The target is the Protein NO VEIN C-terminal domain-containing protein from Flavobacterium rivuli.

Target sequence: MGDQKMTEDKAVLLLVNYLENRGWKIDGYCLGQTKGCDITANKNFENIKIEVKGSRAGDLSPTRKRKYFDRGQIKTHFGRAIVKILEDKYKNPACRVAIAHPFDNDIISAIGHLIPFLKKLEIEHFWIYEDGKIEHIC

Starting nanobody, numbered sequentially along the chain: QVQLQESGGGLVQAGGSLRLSCAASGSSVSKNLMTWYRQAPGKQREWVATMTRSGVIKYASSVEGRFTLSRDNAKNTVYLQMNSLKPEDTAVYYCNLLKGDSEYWGQGTQVTVSS

Predicted complex (target, then binder):
């Protein structure tokens, strides 16, 4: 079977589309193998910064040898995202911050039980479905 | 019902320029995310550039500064102006329209850059 898992690029595009459809003005985003992928947007005097993670290396990644991230990699990527986001909150406490993941069984198994704790840190979460559905946890 | 037709590909010498067009029907380029991808023989599809509905444009690092994405809403067309072309830009270039959760693709247009 071909690769069915969502790349970071697809996740970013679906989330950007969702935000624009809900009235957010997109300030920035990135795709490909360029440095870290933040979506930045504003609406009604609020700013949000979203760290998007994928289920597998992007199409252009030097690490394409691995089709999918394993459980350890998923946890490591999640931990690094939290550190980055806490640093972002320190730099700009008024900005809303979030992490986004594809809705994916491996990701859910690895870190899904940890998502509720993000609320205690004032970190929002987005689940991104292949069909474009977005679940937003504030 | 949404259809995309790419055009403007061809053979060009290194350092030259080409302008690709993607004409849309059945949906508006101004109301959807428009993306160019390319695929060289034996390689995976590569993102080139995206324009959001509101007009925010981003480019892959390999083409930034050389390629310019634009749209003409009256003609319902997006353009990819490709300057300072290199042999590594040789690929089939595909236009993509994302409407909600549905992606629509054109047939592709061949760009060949000779040294």
């Amino acid at each position: 079977m071909g690769d069915q898992k969502m790349t970071e690029d697809k996740a970013v595009l679906l989330l950007v589309n969702y935000l624009e459809n809900r009235g957010w003005k997109i300030d920035g985003y990135c795709l490909g193998q360029t440095k870290g992928c933040d979506i930045t947007a504003n609406k009604n005097f609020e700013n949000i910064k979203i760290e998007v993670k994928g289920s597998r290396a992007g199409d252009l990644s030097p690490t394409r040898k691995r089709k999918y991230f394993d459980r350890g990699q998923i946890k490591t990527h999640f931990g690094r995202a939290i550190v980055k986001i806490l640093e972002d909150k320190y730099k700009n406490p008024a900005c809303r911050v979030a992490i986004a993941h594809p809705f994916d069984n491996d990701i859910i198994s690895a870190i899904g039980h940890l998502i509720p704790f993000l609320k205690k840190l004032e970190i929002e979460h987005f689940w991104i479905y292949e069909d474009g559905k977005i679940e937003h946890i504030c | 019902q949404v259809q995309l037709q790419e055009s403007g590909g061809g053979l060009v010498q290194a350092g030259g320029s080409l302008r690709l067009s993607c004409a849309a029907s059945g949906s508006s380029v101004s109301k959807n995310l428009m993306t160019w991808y390319r695929q060289a023989p034996g390689k995976q599809r590569e993102w080139v550039a995206t324009m959001t509905r509101s007009g925010v444009i981003k480019y892959a690092s390999s083409v930034e500064g050389r390629f310019t994405l634009s749209r003409d809403n009256a003609k319902n067309t997006v353009y990819l102006q490709m300057n300072s072309l290199k042999p590594e830009d040789t690929a089939v270039y595909y236009c993509n329209l994302l409407k909600g959760d549905s992606e629509y693709w054109g047939q592709g247009t061949q760009v060949t850059v000779s040294s």

All structures and binding effects here are model predictions, so experiments might show something different.

The first variant makes the edit T50→W in the binder's CDR2, and it is predicted to be harmful. The starting design, our initial template, has no reliable placement on the target, and neither does this variant. Tryptophan needs far more room than threonine, but without trustworthy contacts we cannot say that crowding is the cause. The template keeps T50.

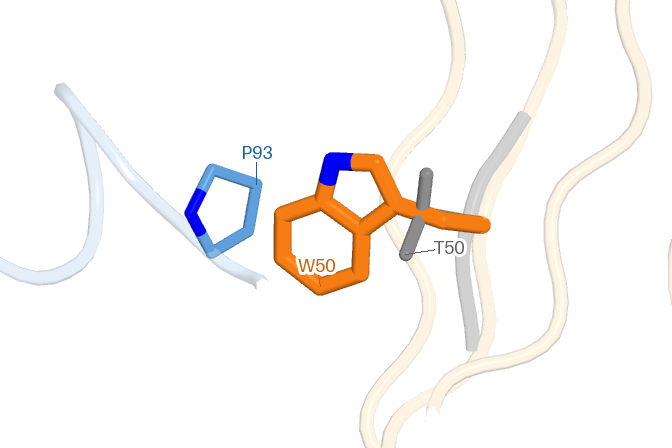
T50→W near target P93, with the old binder laid onto the new pose; in the close-ups, the old side chain is gray, the new one orange and target residues blue. In every panel, a dashed line is a polar contact in that particular model; the discussion ignores those that don't recur across predictions.

Also in CDR2, S54→H is predicted to be harmless, scoring much like the template. Where the serine had no dependable contacts to read, the histidine rests against target E20. A new contact does not necessarily make a better design, and this edit is not carried forward.

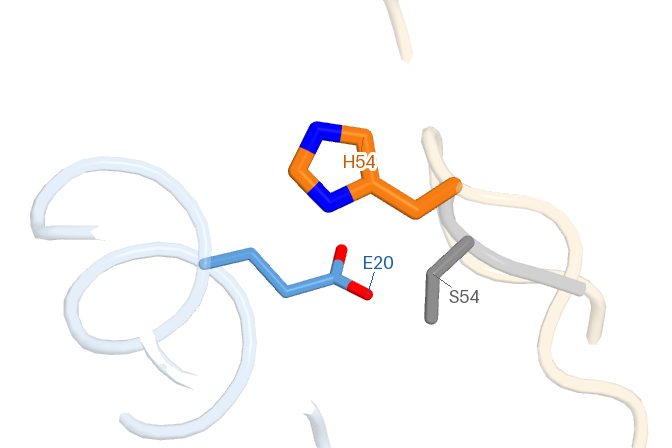
S54→H, shown with target E20.

In CDR3, the edit L98→D is predicted to be harmful. The model cannot settle on a binding mode with either residue, so contacts offer no explanation. In general, replacing leucine with aspartate removes nonpolar surface and adds a charge that is costly to bury. L98 stays.

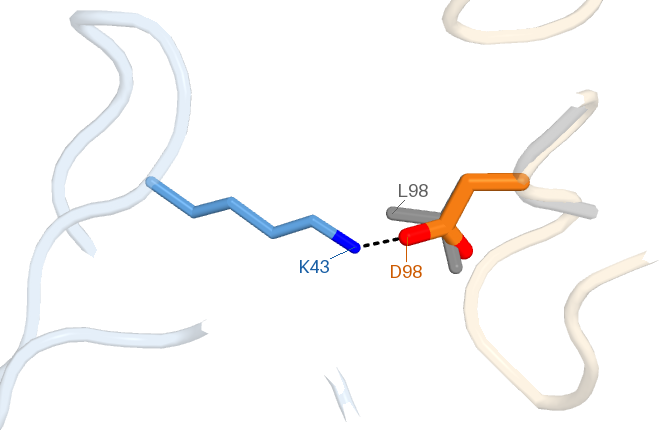
L98→D near target K43, with the old binder laid onto the new pose.

The next variant combines R53→Q and G55→A, both in CDR2. The pair is predicted to be helpful, and the binder now takes a well-defined position. Its Q53 hydrogen bonds to target N17 and N21 and makes a backbone hydrogen bond with target E20, all on a helix. A55 has no persistent contact with the target.

Glutamine's amide can both donate and accept hydrogen bonds, which suits asparagine partners, while alanine may make the loop less flexible than glycine does. Because the edits arrive together, we cannot divide the credit. Both enter the template.

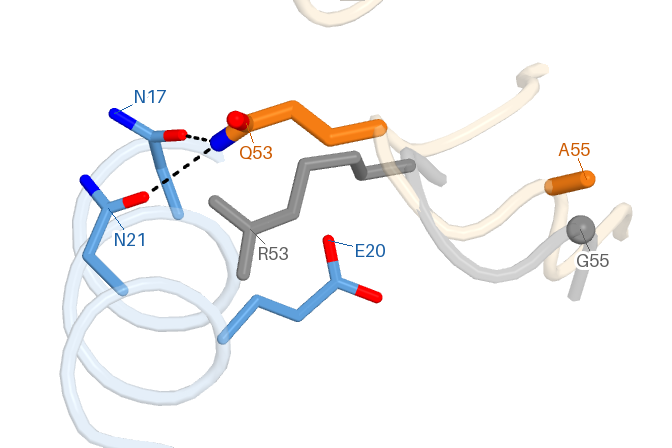
R53→Q and G55→A, shown with target N17, E20 and N21.

Pairing V56→A in CDR2 with G100→S in CDR3 is predicted to be very harmful. In the template, V56 lies against target I26 and Y29 and shares a backbone hydrogen bond with Y29, while G100 only grazes target L14. The variant has no reliable placement. Alanine may be too small to cover the nonpolar patch, or serine may disfavor a loop shape that glycine allows. Neither edit is kept.

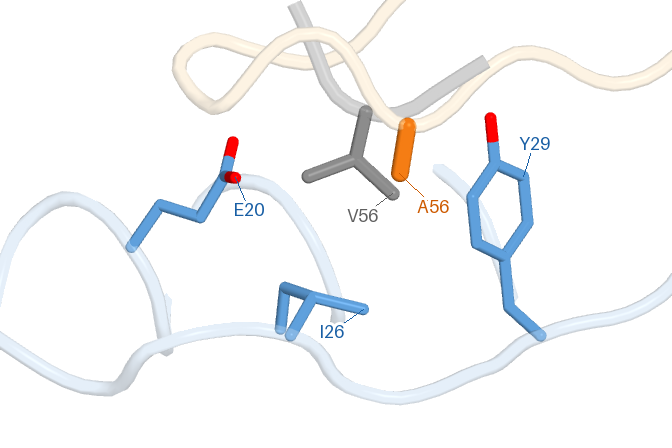
V56→A, shown with target E20, I26 and Y29.

Now consider the CDR2 edits Q53→R and V56→L, which together are predicted to be harmful. The template's Q53 bonds with target N17, E20 and N21, and its V56 sits on target I26 and Y29. After the edits, the binding mode becomes uncertain. Arginine is longer than glutamine and its side chain cannot accept hydrogen bonds, while leucine is longer than valine and branches differently. Either could spoil the fit, and the template is unchanged.

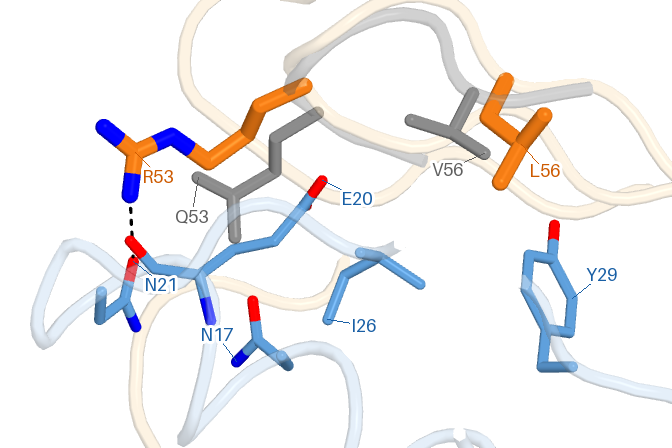
Q53→R and V56→L, shown with target N17, E20, N21, I26 and Y29.

For K58→F in CDR2 together with D101→Y in CDR3, the predicted effect is strongly harmful. Binder K58 had been leaning on target Y29. Binder D101 had made a backbone hydrogen bond with target K10 and touched target E130 and D131. With both charged side chains turned into aromatic rings, the model no longer docks the binder with confidence. This variant cannot tell us which edit matters more, and both are dropped.

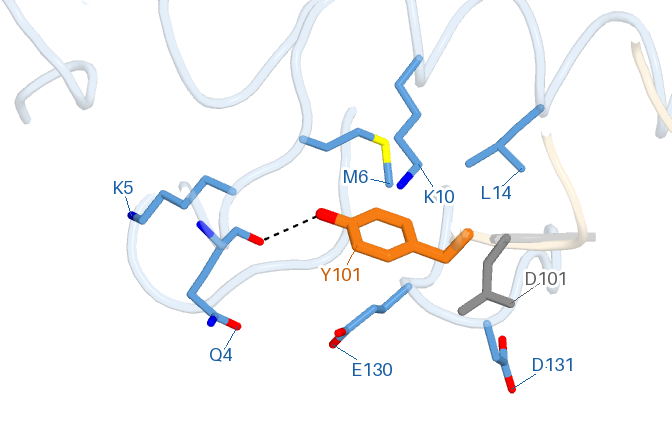
D101→Y, shown with target Q4, K5, M6, K10, L14, E130 and D131.

The single edit K58→Y is predicted to be very harmful. The lysine's packing against target Y29 gives way to an uncertain pose, this time with D101 untouched. Both variants with a ring at position 58 thus fare badly. A reasonable inference is that lysine's slim, flexible chain can lie along Y29 where a rigid ring cannot. K58 remains.

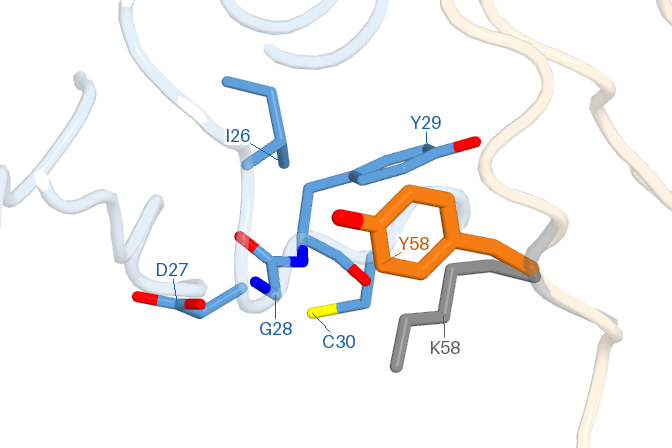
K58→Y, with the variant laid onto the earlier design's pose, shown with target I26, D27, G28, Y29 and C30.

Returning to CDR2 position 50, T50→Y is predicted to do a great deal of harm. The template's threonine presses on target Y29 and has a backbone hydrogen bond with it, whereas the tyrosine variant finds no dependable position. Taken with the earlier tryptophan result, this suggests that there is little room for a large side chain here. The threonine is retained.

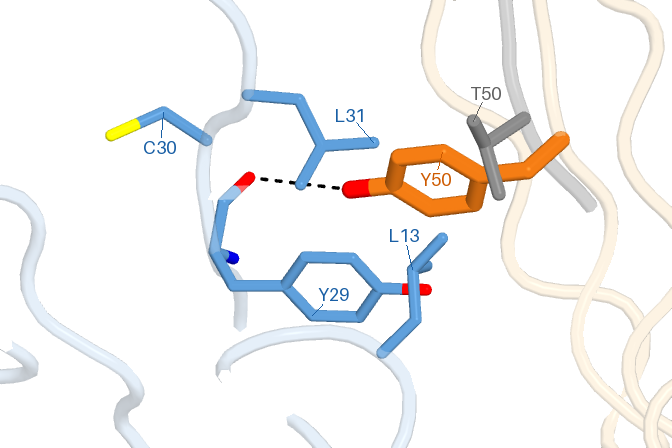
T50→Y, shown with target L13, Y29, C30 and L31.

In CDR1, L33→F is predicted to be highly harmful. Binder L33 nestles against target L13 and N17, one helical turn apart, and with phenylalanine the pose is no longer reliable. Both side chains are hydrophobic, so the likely problem is shape, since a broad, flat ring need not fit where leucine does. The template keeps L33.

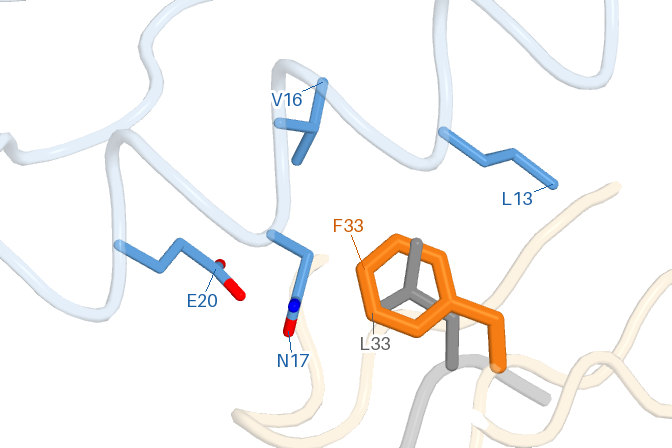
L33→F, shown with target L13, V16, N17 and E20.

The CDR2 edit T52→P is predicted to be very helpful. Threonine had hydrogen bonded to target E20 and packed against E20 and Y29. Proline gives up that bond and lies against target V16 and Y29, and the whole binder shifts. Binder T50 loses its packing and backbone bond with target Y29 and now meets target L13. Binder Q53 loses its bond to target N17 but packs against E20, and binder A55 gains a backbone hydrogen bond with E20.

Proline's nonpolar ring suits the valine and tyrosine beside it, and its restricted backbone may hold CDR2 in a favorable shape. Notice that a design can lose particular hydrogen bonds and still improve as the interface rearranges. P52 joins the template.

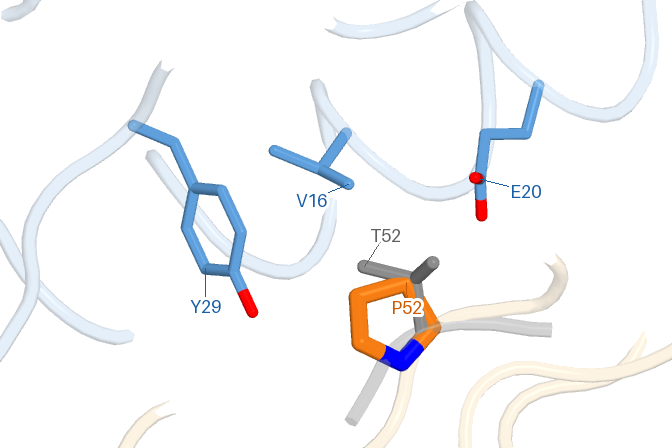
T52→P, shown with target V16, E20 and Y29.

Further along CDR2, I57→L is predicted to be very harmful. Either residue only brushes target Y29, so the direct contact hardly explains a change this large. Elsewhere, however, binder P52 loses its packing on target V16. Isoleucine branches closer to the backbone than leucine and may support the loop shape that puts P52 in place. I57 is kept.

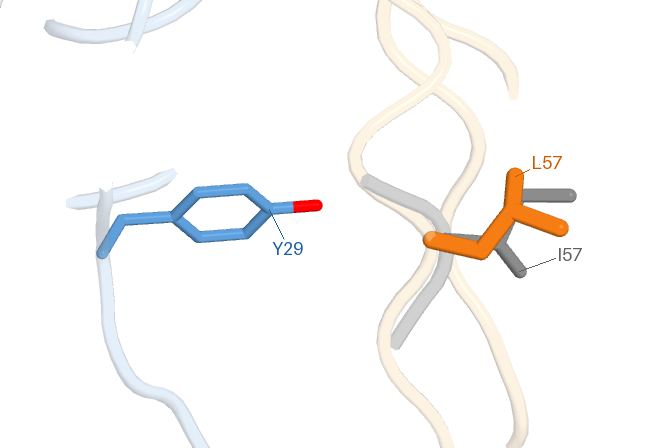
I57→L, shown with target Y29.

A variant carrying T50→N in CDR2 and K99→S in CDR3 is predicted to be severely harmful. In the current template, T50 packs against target L13 and L31, while K99 makes only glancing contact with target N17. The variant loses its defined placement. A polar amide is a plausible mismatch for the leucines, which threonine can meet with its methyl group, but the edit at 99 may also contribute. The template takes neither.

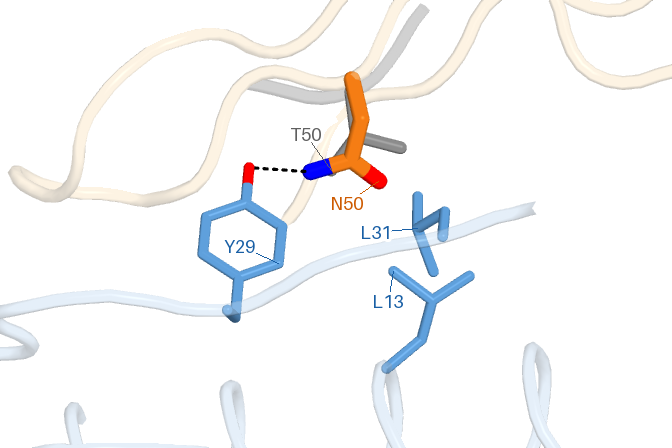
T50→N, shown with target L13, Y29 and L31.

Back in CDR1, N32→S is predicted to be helpful. Neither side chain keeps up a contact with the target, so the contacts do not explain the gain. An indirect effect on the loop that carries the neighboring L33 is possible. S32 becomes part of the template.

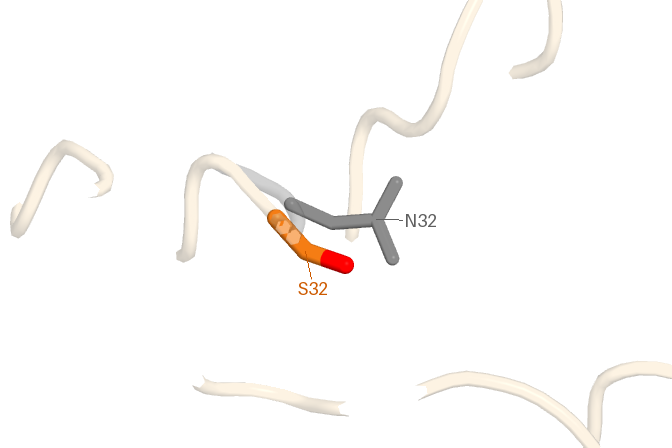
N32→S, with no target residue close enough to be drawn.

In CDR3, the edit K99→Y is predicted to be helpful. The lysine had just skimmed target N17, and the tyrosine has no lasting target contact, so new packing on the target cannot account for the result. The ring may instead steady CDR3, or removing the charge may help. Y99 is carried forward.

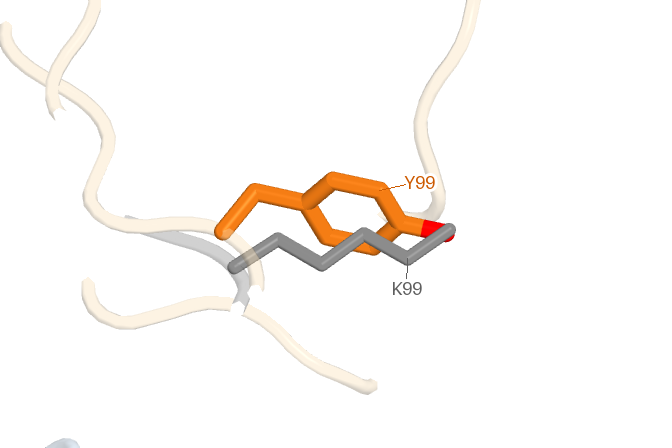
K99→Y, with no target residue close enough to be drawn.

At CDR2 position 53, Q53→D is predicted to be harmful. Aspartate preserves the backbone hydrogen bond with target E20, but loses glutamine's packing on E20 and its hydrogen bond to target N21. It is probably too short to reach these partners, and it places a negative charge near the negative E20. Q53 stays in the template.

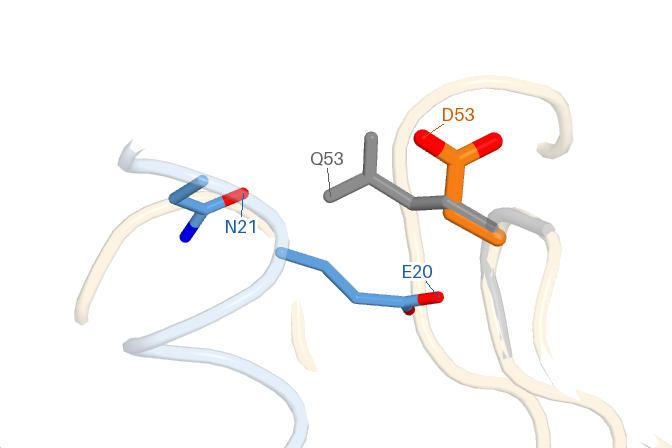
Q53→D, shown with target E20 and N21.

The neighboring CDR2 edit A55→V is predicted to be harmful. Alanine makes a backbone hydrogen bond with target E20 and tucks against target I26 and Y29, whereas valine holds no steady contact. Binder S54 now packs on target I26 and bonds to its backbone, but binder P52 loses target V16 and binder Q53 loses its bond to target N21. The branched side chain seems too bulky for this spot and appears to displace the loop. A55 is retained.

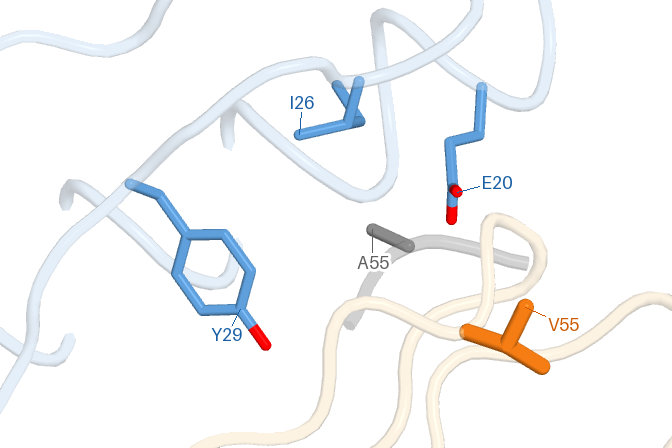
A55→V, shown with target E20, I26 and Y29.

The best design overall carries N32→S, T52→P, R53→Q, G55→A and K99→Y. It is predicted to be far better than the start, and the model is confident of its interface.

Final sequence: QVQLQESGGGLVQAGGSLRLSCAASGSSVSKSLMTWYRQAPGKQREWVATMPQSAVIKYASSVEGRFTLSRDNAKNTVYLQMNSLKPEDTAVYYCNLLYGDSEYWGQGTQVTVSS

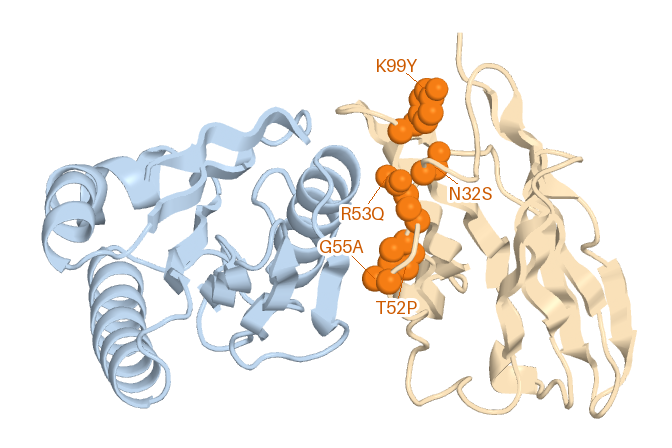
The whole final complex, with the target in pale blue, the binder in pale orange and the side chains that differ from the start as orange spheres.

For this target, the predictions favor compact, largely nonpolar side chains over the helical face formed by target L13, L14, V16 and N17, supplied by binder L33, T50, P52 and L98. The target's Y29 is a second anchor, surrounded by binder P52, A55, V56 and K58, with K58 also bonding to its backbone. Framework W47 covers target L31 and G32, and framework R45 and W105 meet target M1.

Beside this packing, the predictions favor neutral hydrogen-bonding groups. Binder Q53, S54 and A55 engage target E20, Q53 reaches target N21, and the backbone of binder G100 bonds with target N17 and N21. Acidic CDR3 residues complete the modelled interface, with binder D101 forming a salt bridge to target R22 and binder E103 to target K10.

On the binder, the predictions argue against aromatic rings at 33, 50 and 58, aspartate at 53 or 98, valine at 55, and leucine at 57. They favor a proline at 52 in a closely fitted CDR2, along with serine at 32 and tyrosine at 99, which help without any steady contact with the target.